# Fitting a Nanobody to a Mixed Helical Surface

A surface that mixes oily and charged side chains poses a chemical problem: a binder must cover the nonpolar groups without stripping water from charges it cannot pair. The site studied here, on a MarR family transcriptional regulator from Natronomonas, was of this kind, with leucine, isoleucine and proline lying among glutamates and arginines on helices and adjoining loops. None of these nanobodies was made or assayed, so every structure and every effect on binding is a computed prediction.

Target sequence: MSTDDPVELGVQLLARLEHAELSLPELIDRIETVSTHPETTRAILEEAERRGHISRDGETVKPVSGQFLSFESEVVTRGGEFECRRCGASISTGYFMKLEAGEHGPFGSSCIRKVTGRE

Starting nanobody: QVQLQESGGGLVQPGGSLRLSCAASGSITSIYYAGWYRQAPGKQREPVAISLFDSFIFYAEPVKGRFTISRDNAQNKVYLQMNSLKPEDTAVYYCWLGAGSFSDASWGQGTQVTVSS

The two are predicted to dock like this:
Amino acid sequence: MSTDDPVELGVQLLARLEHAELSLPELIDRIETVSTHPETTRAILEEAERRGHISRDGETVKPVSGQFLSFESEVVTRGGEFECRRCGASISTGYFMKLEAGEHGPFGSSCIRKVTGRE
Amino acid sequence: QVQLQESGGGLVQPGGSLRLSCAASGSITSIYYAGWYRQAPGKQREPVAISLFDSFIFYAEPVKGRFTISRDNAQNKVYLQMNSLKPEDTAVYYCWLGAGSFSDASWGQGTQVTVSS
């Protein structure tokens, strides 16, 4: 398993979302926490749809998650000096998702909840 | 940096059609993201049509079946074909376009569409 496979990391992120629906801007907001390169974004979207992790419904996308992230066992926190991957803010506690393809983060506490759909 | 120029807005009667154009210039190698948003007086800007690459195209429910987004990559243009126009379609229409990341997408200055008898 390669830790440098952003397509796999992005697909695995999309497989764990809790949102009932996402707008297209919201969907891309989550994907761009993994990579802002457009061809990578295309690959994540296409592969996630092909695997059935997302489906389309008009102007929204519905995640089709088999299992939500367990924040107790699948999210790790670390102290330090970080920049949140979603919003760019300086944070002193980084939250990281433990996905099969690798760790994804850091995030601030509010951003990891927003990205995953946990409120 | 990408610059956008909308055209094709105007006054049209209910049931009529308009074709909006968005010409993109500047340092452009590819158009990955394209969209049209609109803003009516006193309302928030809302999406009308969004095209992610060639394969993810979405329309807002009020315009589905009446509006079509398309693009001409050779001329760096994006279009919105608007058919069966209704008074509630009256708004300033903004082109939105990304040649890099989605978060760095550019906005046009807007073109007025007025649907009135």

Residues are numbered sequentially along each chain, not by an antibody scheme. Each mutant was built from and compared with the parent, meaning the best design up to that point.

At the outset, the binder's CDR2 lay against target Leu24, Ile28 and the helical stretch from Pro38 to Glu49, and reached the loop holding Arg56 and Glu59. CDR1 touched target Pro38, while CDR3 met target Pro25, Ile28, Glu32 and Thr36.

## 1. Phe58 to Gln

Changing Phe58 to Gln in CDR2 was predicted to be beneficial. The phenylalanine had rested against target Leu24, Arg56, Gly58, Glu59 and Val61. Glutamine lay against Ser23, Leu24 and Glu59 and hydrogen-bonded to the backbone of the latter two, while binder Phe56 gained contact with Leu24. An amide can satisfy exposed loop backbone as a phenyl ring cannot, which may explain the gain. This mutant became the parent.

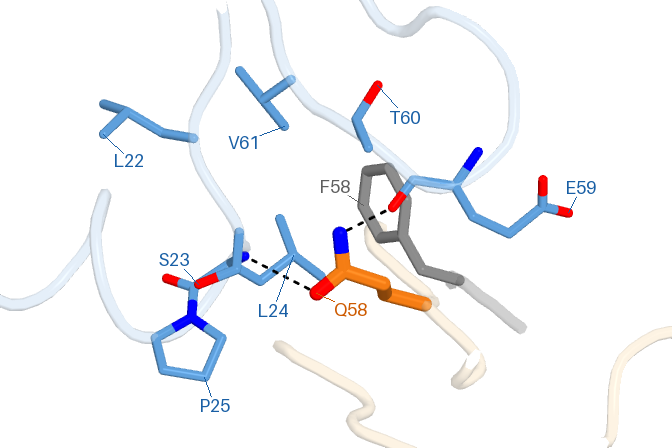
Phe58 to Gln near target Ser23, Leu24 and Glu59, with the old side chain gray, the new one orange and target residues blue. Only one of the repeated predictions is pictured each time, with dashes for its possible hydrogen bonds; the discussion ignores those that don't recur across predictions.

## 2. Tyr33 to Ser

The CDR1 mutation Tyr33 to Ser was predicted to be strongly deleterious. Tyrosine had only grazed target Glu32, Pro38 and Thr41, yet with serine the binder could not be placed reliably. Such light contacts do not explain the loss; perhaps the ring supported the binder's own loops. Tyrosine stayed.

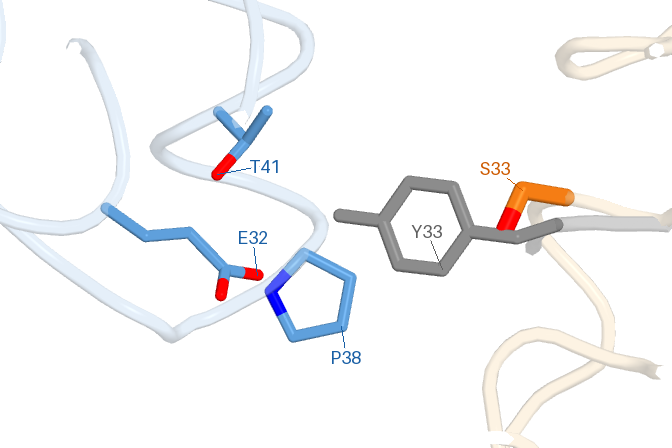
Tyr33 to Ser, overlaid on the parent's pose, beside target Glu32, Pro38 and Thr41.

## 3. Leu52 to Val

Shortening Leu52 to Val in CDR2 was predicted to be neutral. Leucine had touched target Leu24 and Ile28, whereas valine reached only Leu24. Binder Ile50 also lost Leu24, and binder Glu61 gained a backbone hydrogen bond to target Glu59. Either aliphatic side chain seemed adequate here, and the parent was kept.

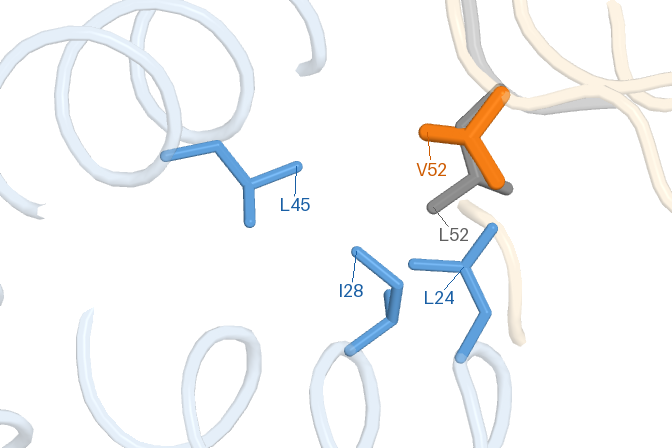
Leu52 to Val with target Leu24, Ile28 and Leu45.

## 4. Ser103 to His

In CDR3, Ser103 to His was predicted to be neutral. Serine had hydrogen-bonded to target Glu32 through both its backbone and its side chain. Histidine kept a hydrogen bond to Glu32 but lost the backbone one, and binder Glu61 formed a backbone bond to target Glu59. One polar partner for the glutamate apparently served about as well as another, so the parent was unchanged.

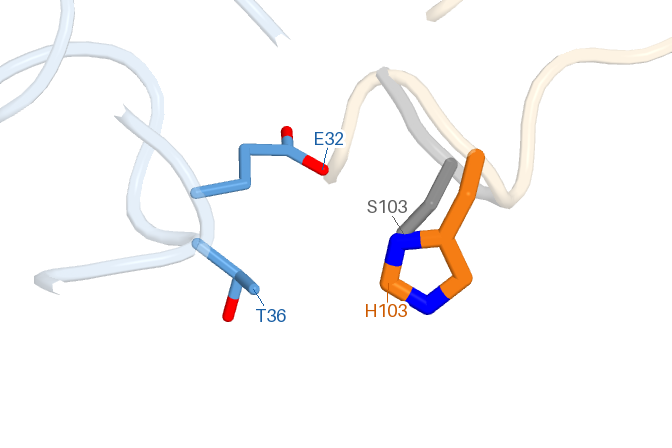
Ser103 to His near target Glu32 and Thr36.

## 5. Phe53 to Pro

Proline in place of CDR2 Phe53 was predicted to be severely deleterious. The ring had covered target Pro38, Thr41, Arg42 and Leu45, a patch spanning successive turns of a helix, and the mutant had no dependable binding orientation. Proline lacks that reach and also constrains the backbone, and either could have mattered. The mutation was dropped.

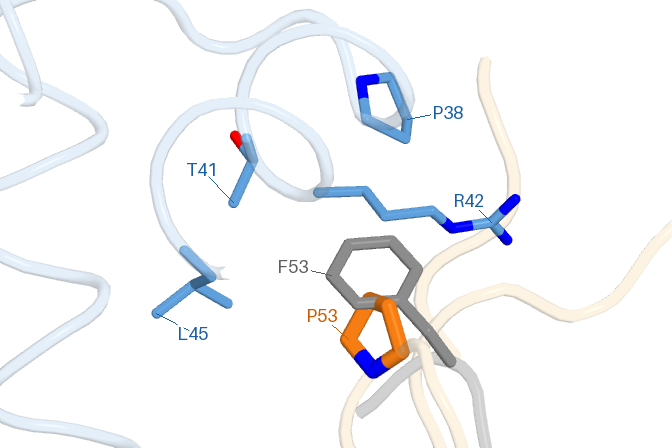
Phe53 to Pro, laid onto the parent's pose, facing target Pro38, Thr41, Arg42 and Leu45.

## 6. Phe53 to Leu and Ser101 to Thr

Together, Phe53 to Leu in CDR2 and Ser101 to Thr in CDR3 were predicted to be strongly deleterious. In the parent, Phe53 covered the target's helical patch and Ser101 touched target Thr36; the mutant's placement was uncertain. Leucine is hydrophobic but has no flat face, and threonine adds a branch close to the backbone. Their effects could not be separated, and neither was kept.

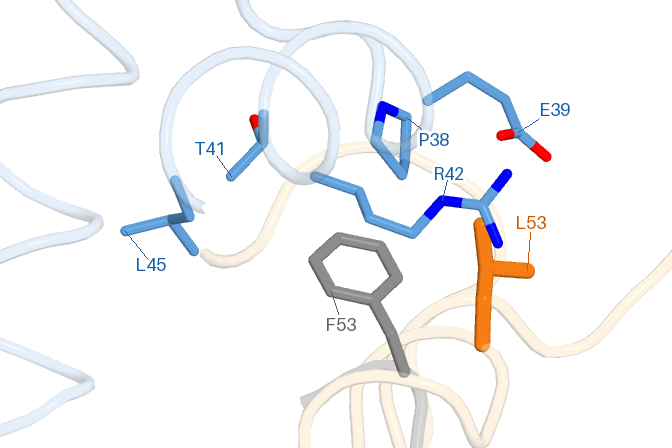
Phe53 to Leu among target Pro38, Thr41, Arg42 and Leu45.

## 7. Phe53 to Ile

On its own, Phe53 to Ile was predicted to be highly deleterious. No trustworthy arrangement replaced the ring's contacts with target Pro38, Thr41, Arg42 and Leu45. Because isoleucine is also nonpolar, this suggested that the patch needed a particular shape as well as hydrophobicity. The parent retained phenylalanine.

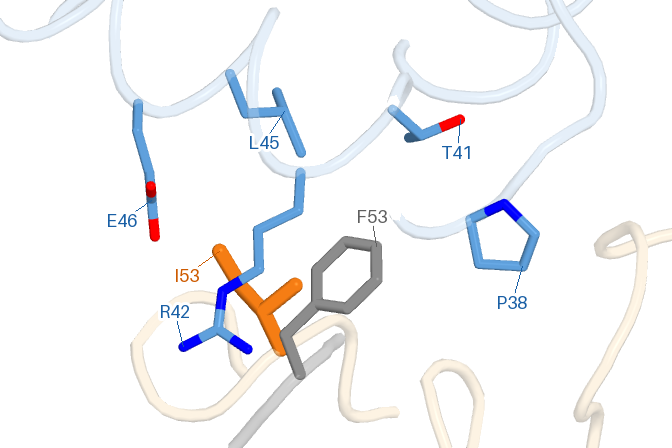
Ile replacing Phe53 beside target Pro38, Thr41, Arg42 and Leu45.

## 8. Tyr33 to His and Ser103 to Arg

Combining Tyr33 to His in CDR1 with Ser103 to Arg in CDR3 was predicted to be beneficial. Histidine gave up tyrosine's faint contacts and had no persistent target partner. Arginine kept serine's backbone hydrogen bond to target Glu32 and formed a salt bridge with that residue. It also lay against Glu32 and Thr36 and hydrogen-bonded to the backbone of target Glu32 and Arg85.

A long, positive hydrogen-bond donor suits such surroundings, and histidine may have preserved the support of a ring, but neither mutation was tried alone. Both entered the new parent.

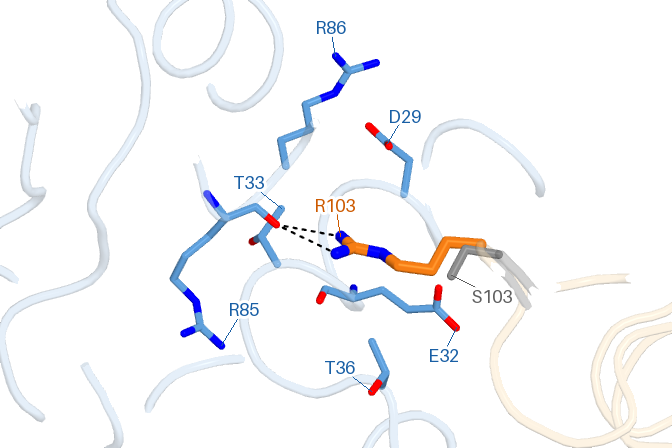
Ser103 to Arg with target Glu32, Thr36 and Arg85.

## 9. Leu52 to Phe and Ile57 to Ser

The CDR2 pair Leu52 to Phe and Ile57 to Ser was predicted to be severely deleterious. Leu52 had sat against target Leu24 and Ile28, while Ile57 only brushed Leu24 and Glu59. The mutant could not be positioned with confidence. Crowding at position 52 or lost loop support at 57 could have been responsible. Both mutations were discarded.

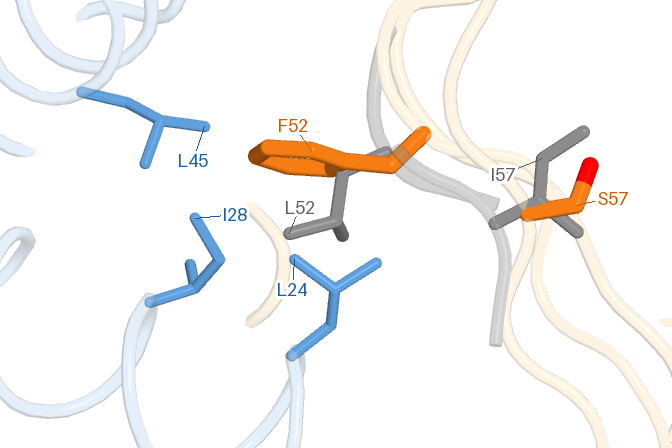
Leu52 to Phe and Ile57 to Ser, with target Leu24, Ile28 and Leu45.

## 10. Phe53 to Trp

Enlarging Phe53 to Trp was predicted to be deleterious. Tryptophan kept the contacts with target Pro38, Thr41, Arg42 and Leu45, added Ile28, and hydrogen-bonded to Thr41 and the Pro38 backbone. Elsewhere, binder Lys64 gained target Glu59, but binder Ile50 and Phe56 both lost Leu24. The larger ring may have improved its own contacts at the expense of its neighbours' fit. The parent stood.

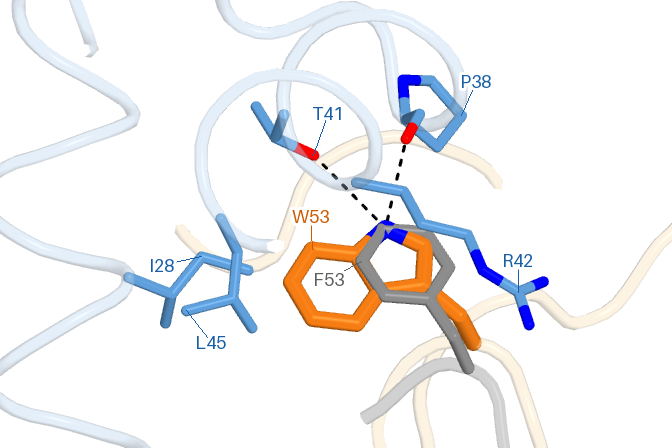
Phe53 to Trp against target Ile28, Pro38, Thr41, Arg42 and Leu45.

## 11. Thr29 to Ser

Thr29 to Ser in CDR1 was predicted to be neutral. Neither residue made lasting contact with the target, so removing a methyl group presumably left the interface undisturbed. It was not carried forward.

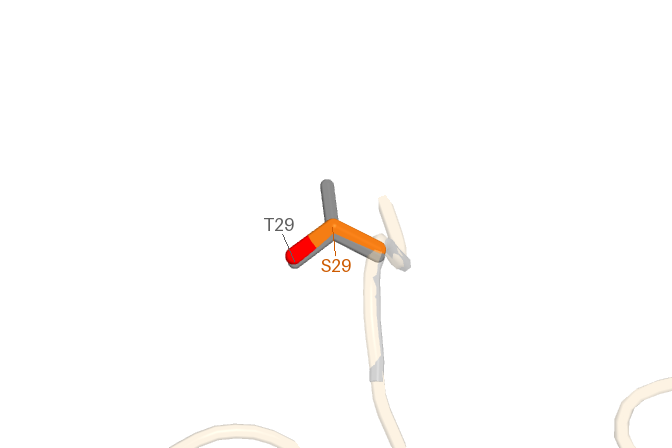
Thr29 to Ser, with no target residue near enough to be drawn.

## 12. Tyr32 to Asn and Ser101 to Val

The mutant carrying Tyr32 to Asn in CDR1 and Ser101 to Val in CDR3 was predicted to be strongly deleterious. The binder shifted on the target. Asn32 traded tyrosine's contact with target Pro38 for a hydrogen bond to the Thr36 backbone. Position 101 left Thr36 for target Pro25 and Ile28, with a backbone hydrogen bond to Glu32.

Binder His33 gained a hydrogen bond to target Glu32, Leu52 reached Pro25, and Phe53 reached Ile28. However, binder Ile50 lost Leu24 and Pro25, and Phe53 lost Arg42. The new contacts apparently did not compensate for the displaced CDR2. Neither mutation could be blamed individually, and neither was retained.

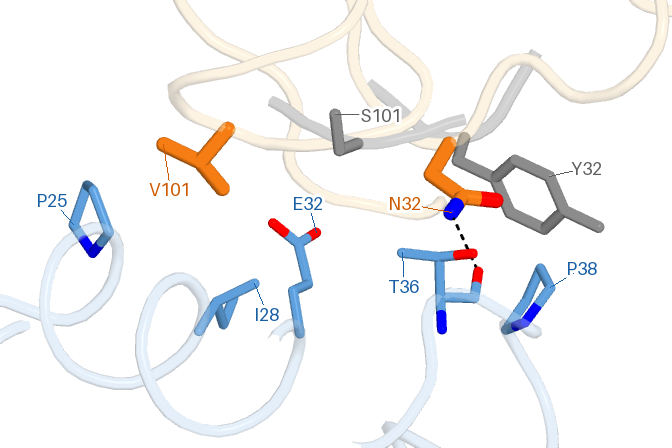
Ser101 to Val and Tyr32 to Asn, with the old binder laid onto the new pose, near target Pro25, Ile28, Glu32, Thr36 and Pro38.

## 13. Phe102 to Ala

Trimming CDR3 Phe102 to Ala was predicted to be beneficial. Phenylalanine had touched target Pro25 and Ile28 and made a backbone hydrogen bond to Glu32. Alanine kept Ile28 and the hydrogen bond but lost Pro25, and binder Arg103 lost its salt bridge to Glu32. These contacts do not explain the improvement, although a smaller residue might have let the loop settle more easily. This mutant became the parent.

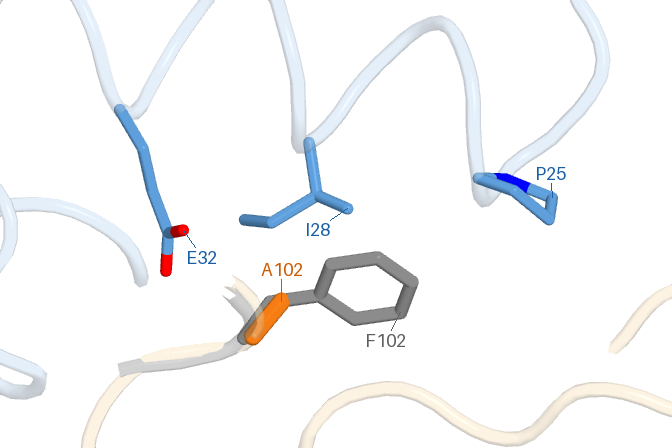
Phe102 to Ala beside target Pro25, Ile28 and Glu32.

## 14. Phe53 to Gln

Replacing Phe53 with Gln was predicted to be highly deleterious. With the ring gone from target Pro38, Thr41, Arg42 and Leu45, no convincing complex emerged. A flexible amide was probably a poor cover for this largely nonpolar patch, and the mutation was rejected.

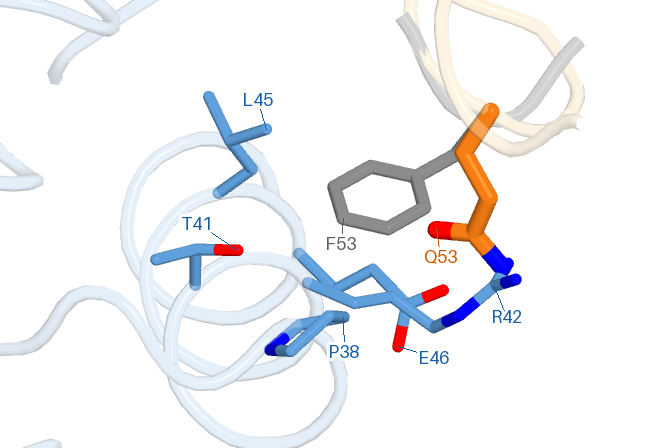
Phe53 to Gln, superposed on the parent's pose, near target Pro38, Thr41, Arg42 and Leu45.

## 15. Ile57 to Phe and Arg103 to Tyr

Pairing Ile57 to Phe in CDR2 with Arg103 to Tyr in CDR3 was predicted to be severely deleterious. Ile57 had only skimmed target Leu24, whereas Arg103 had engaged Glu32, Thr36 and the Arg85 backbone. The mutant's binding mode was unresolved. Tyrosine lacks arginine's charge and flexibility, but extra bulk at position 57 might equally have interfered. The parent was kept.

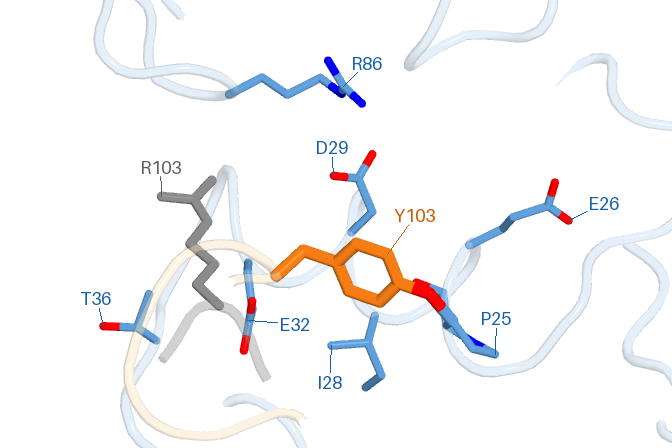
Arg103 to Tyr near target Glu32, Thr36 and Arg86.

## 16. Phe56 to Arg

In CDR2, Phe56 to Arg was predicted to be strongly deleterious. The ring had lain among target Leu24, Leu45, Glu49 and Arg56, and the mutant could not be docked reliably. Although Glu49 offered an opposite charge, arginine would also have faced leucines and the target's own arginine, probably a poor exchange. Phenylalanine remained.

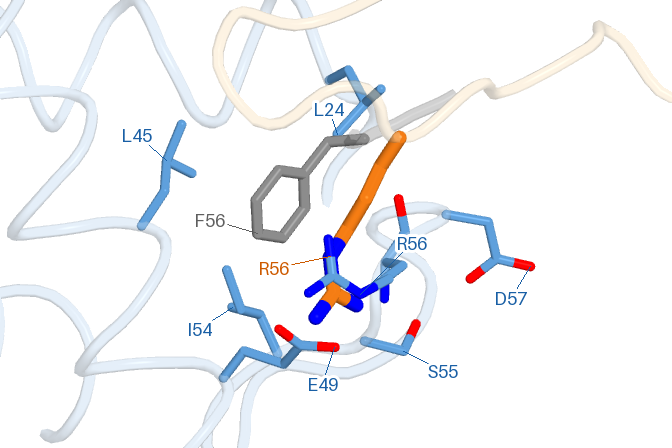
Phe56 to Arg, placed on the parent's pose, among target Leu24, Leu45, Glu49 and Arg56.

## 17. Ala102 to Pro

The CDR3 mutation Ala102 to Pro was predicted to be highly deleterious. Alanine had touched target Ile28 and made a backbone hydrogen bond to Glu32; with proline, no credible orientation was found. Unlike alanine and phenylalanine, proline has no backbone NH to donate, and it restricts the loop's shape. Either feature could explain the loss, and alanine was retained.

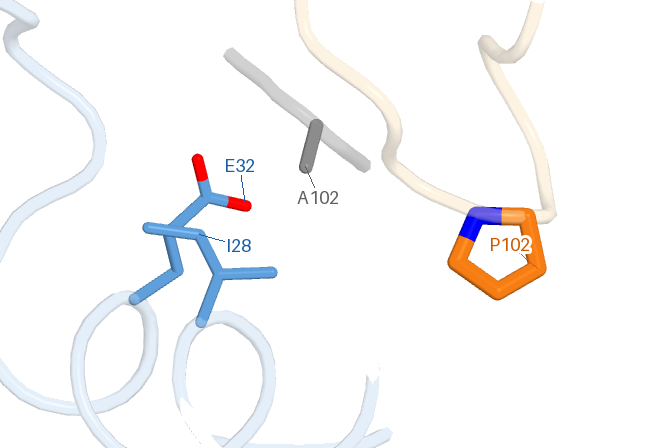
Ala102 to Pro, overlaid on the parent's pose, next to target Ile28 and Glu32.

## The final design

The best design was mutant 13, carrying Tyr33 to His, Phe58 to Gln, Phe102 to Ala and Ser103 to Arg. Its predicted binding was far better than that of the starting nanobody, although confidence in the modelled interface was only moderate.

Final nanobody: QVQLQESGGGLVQPGGSLRLSCAASGSITSIYHAGWYRQAPGKQREPVAISLFDSFIQYAEPVKGRFTISRDNAQNKVYLQMNSLKPEDTAVYYCWLGAGSARDASWGQGTQVTVSS

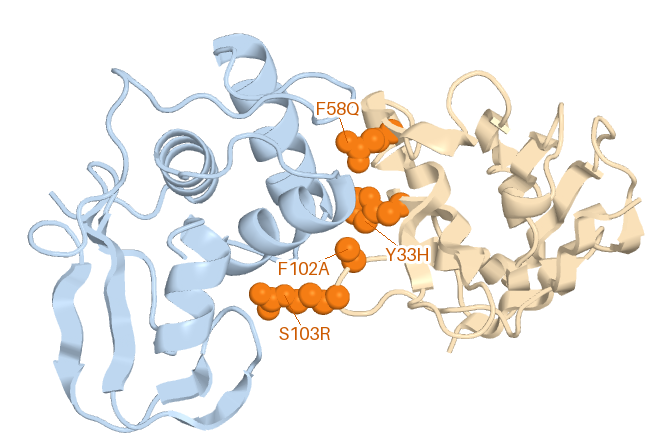
The final complex, with the target pale blue, the binder pale orange and the side chains that differ from the start as orange spheres.

## What the predictions favored

The predictions favored a nonpolar centre in CDR2. Binder Phe53 covered target Pro38, Thr41, Arg42 and Leu45, and no replacement matched it. Phe56 lay between the target's leucines, Glu49 and Arg56, while aliphatic residues at binder positions 50 and 52 covered Leu24, with leucine or valine serving at 52.

Around that centre, they favored polar side chains able to reach target backbone: Gln58 beside Leu24, and Arg103, introduced along with His33, beside Glu32 and Arg85. Position 102 did best with a small residue whose backbone could still hydrogen-bond to Glu32.

The changes to avoid were nonaromatic or larger residues at binder position 53, arginine at 56, proline at 102 and serine in place of the ring at 33. Positions 32, 57 and 101 called for caution, though they were changed only in pairs. Throughout, preserving the fit of the whole interface appeared to matter more than adding contacts at any one residue.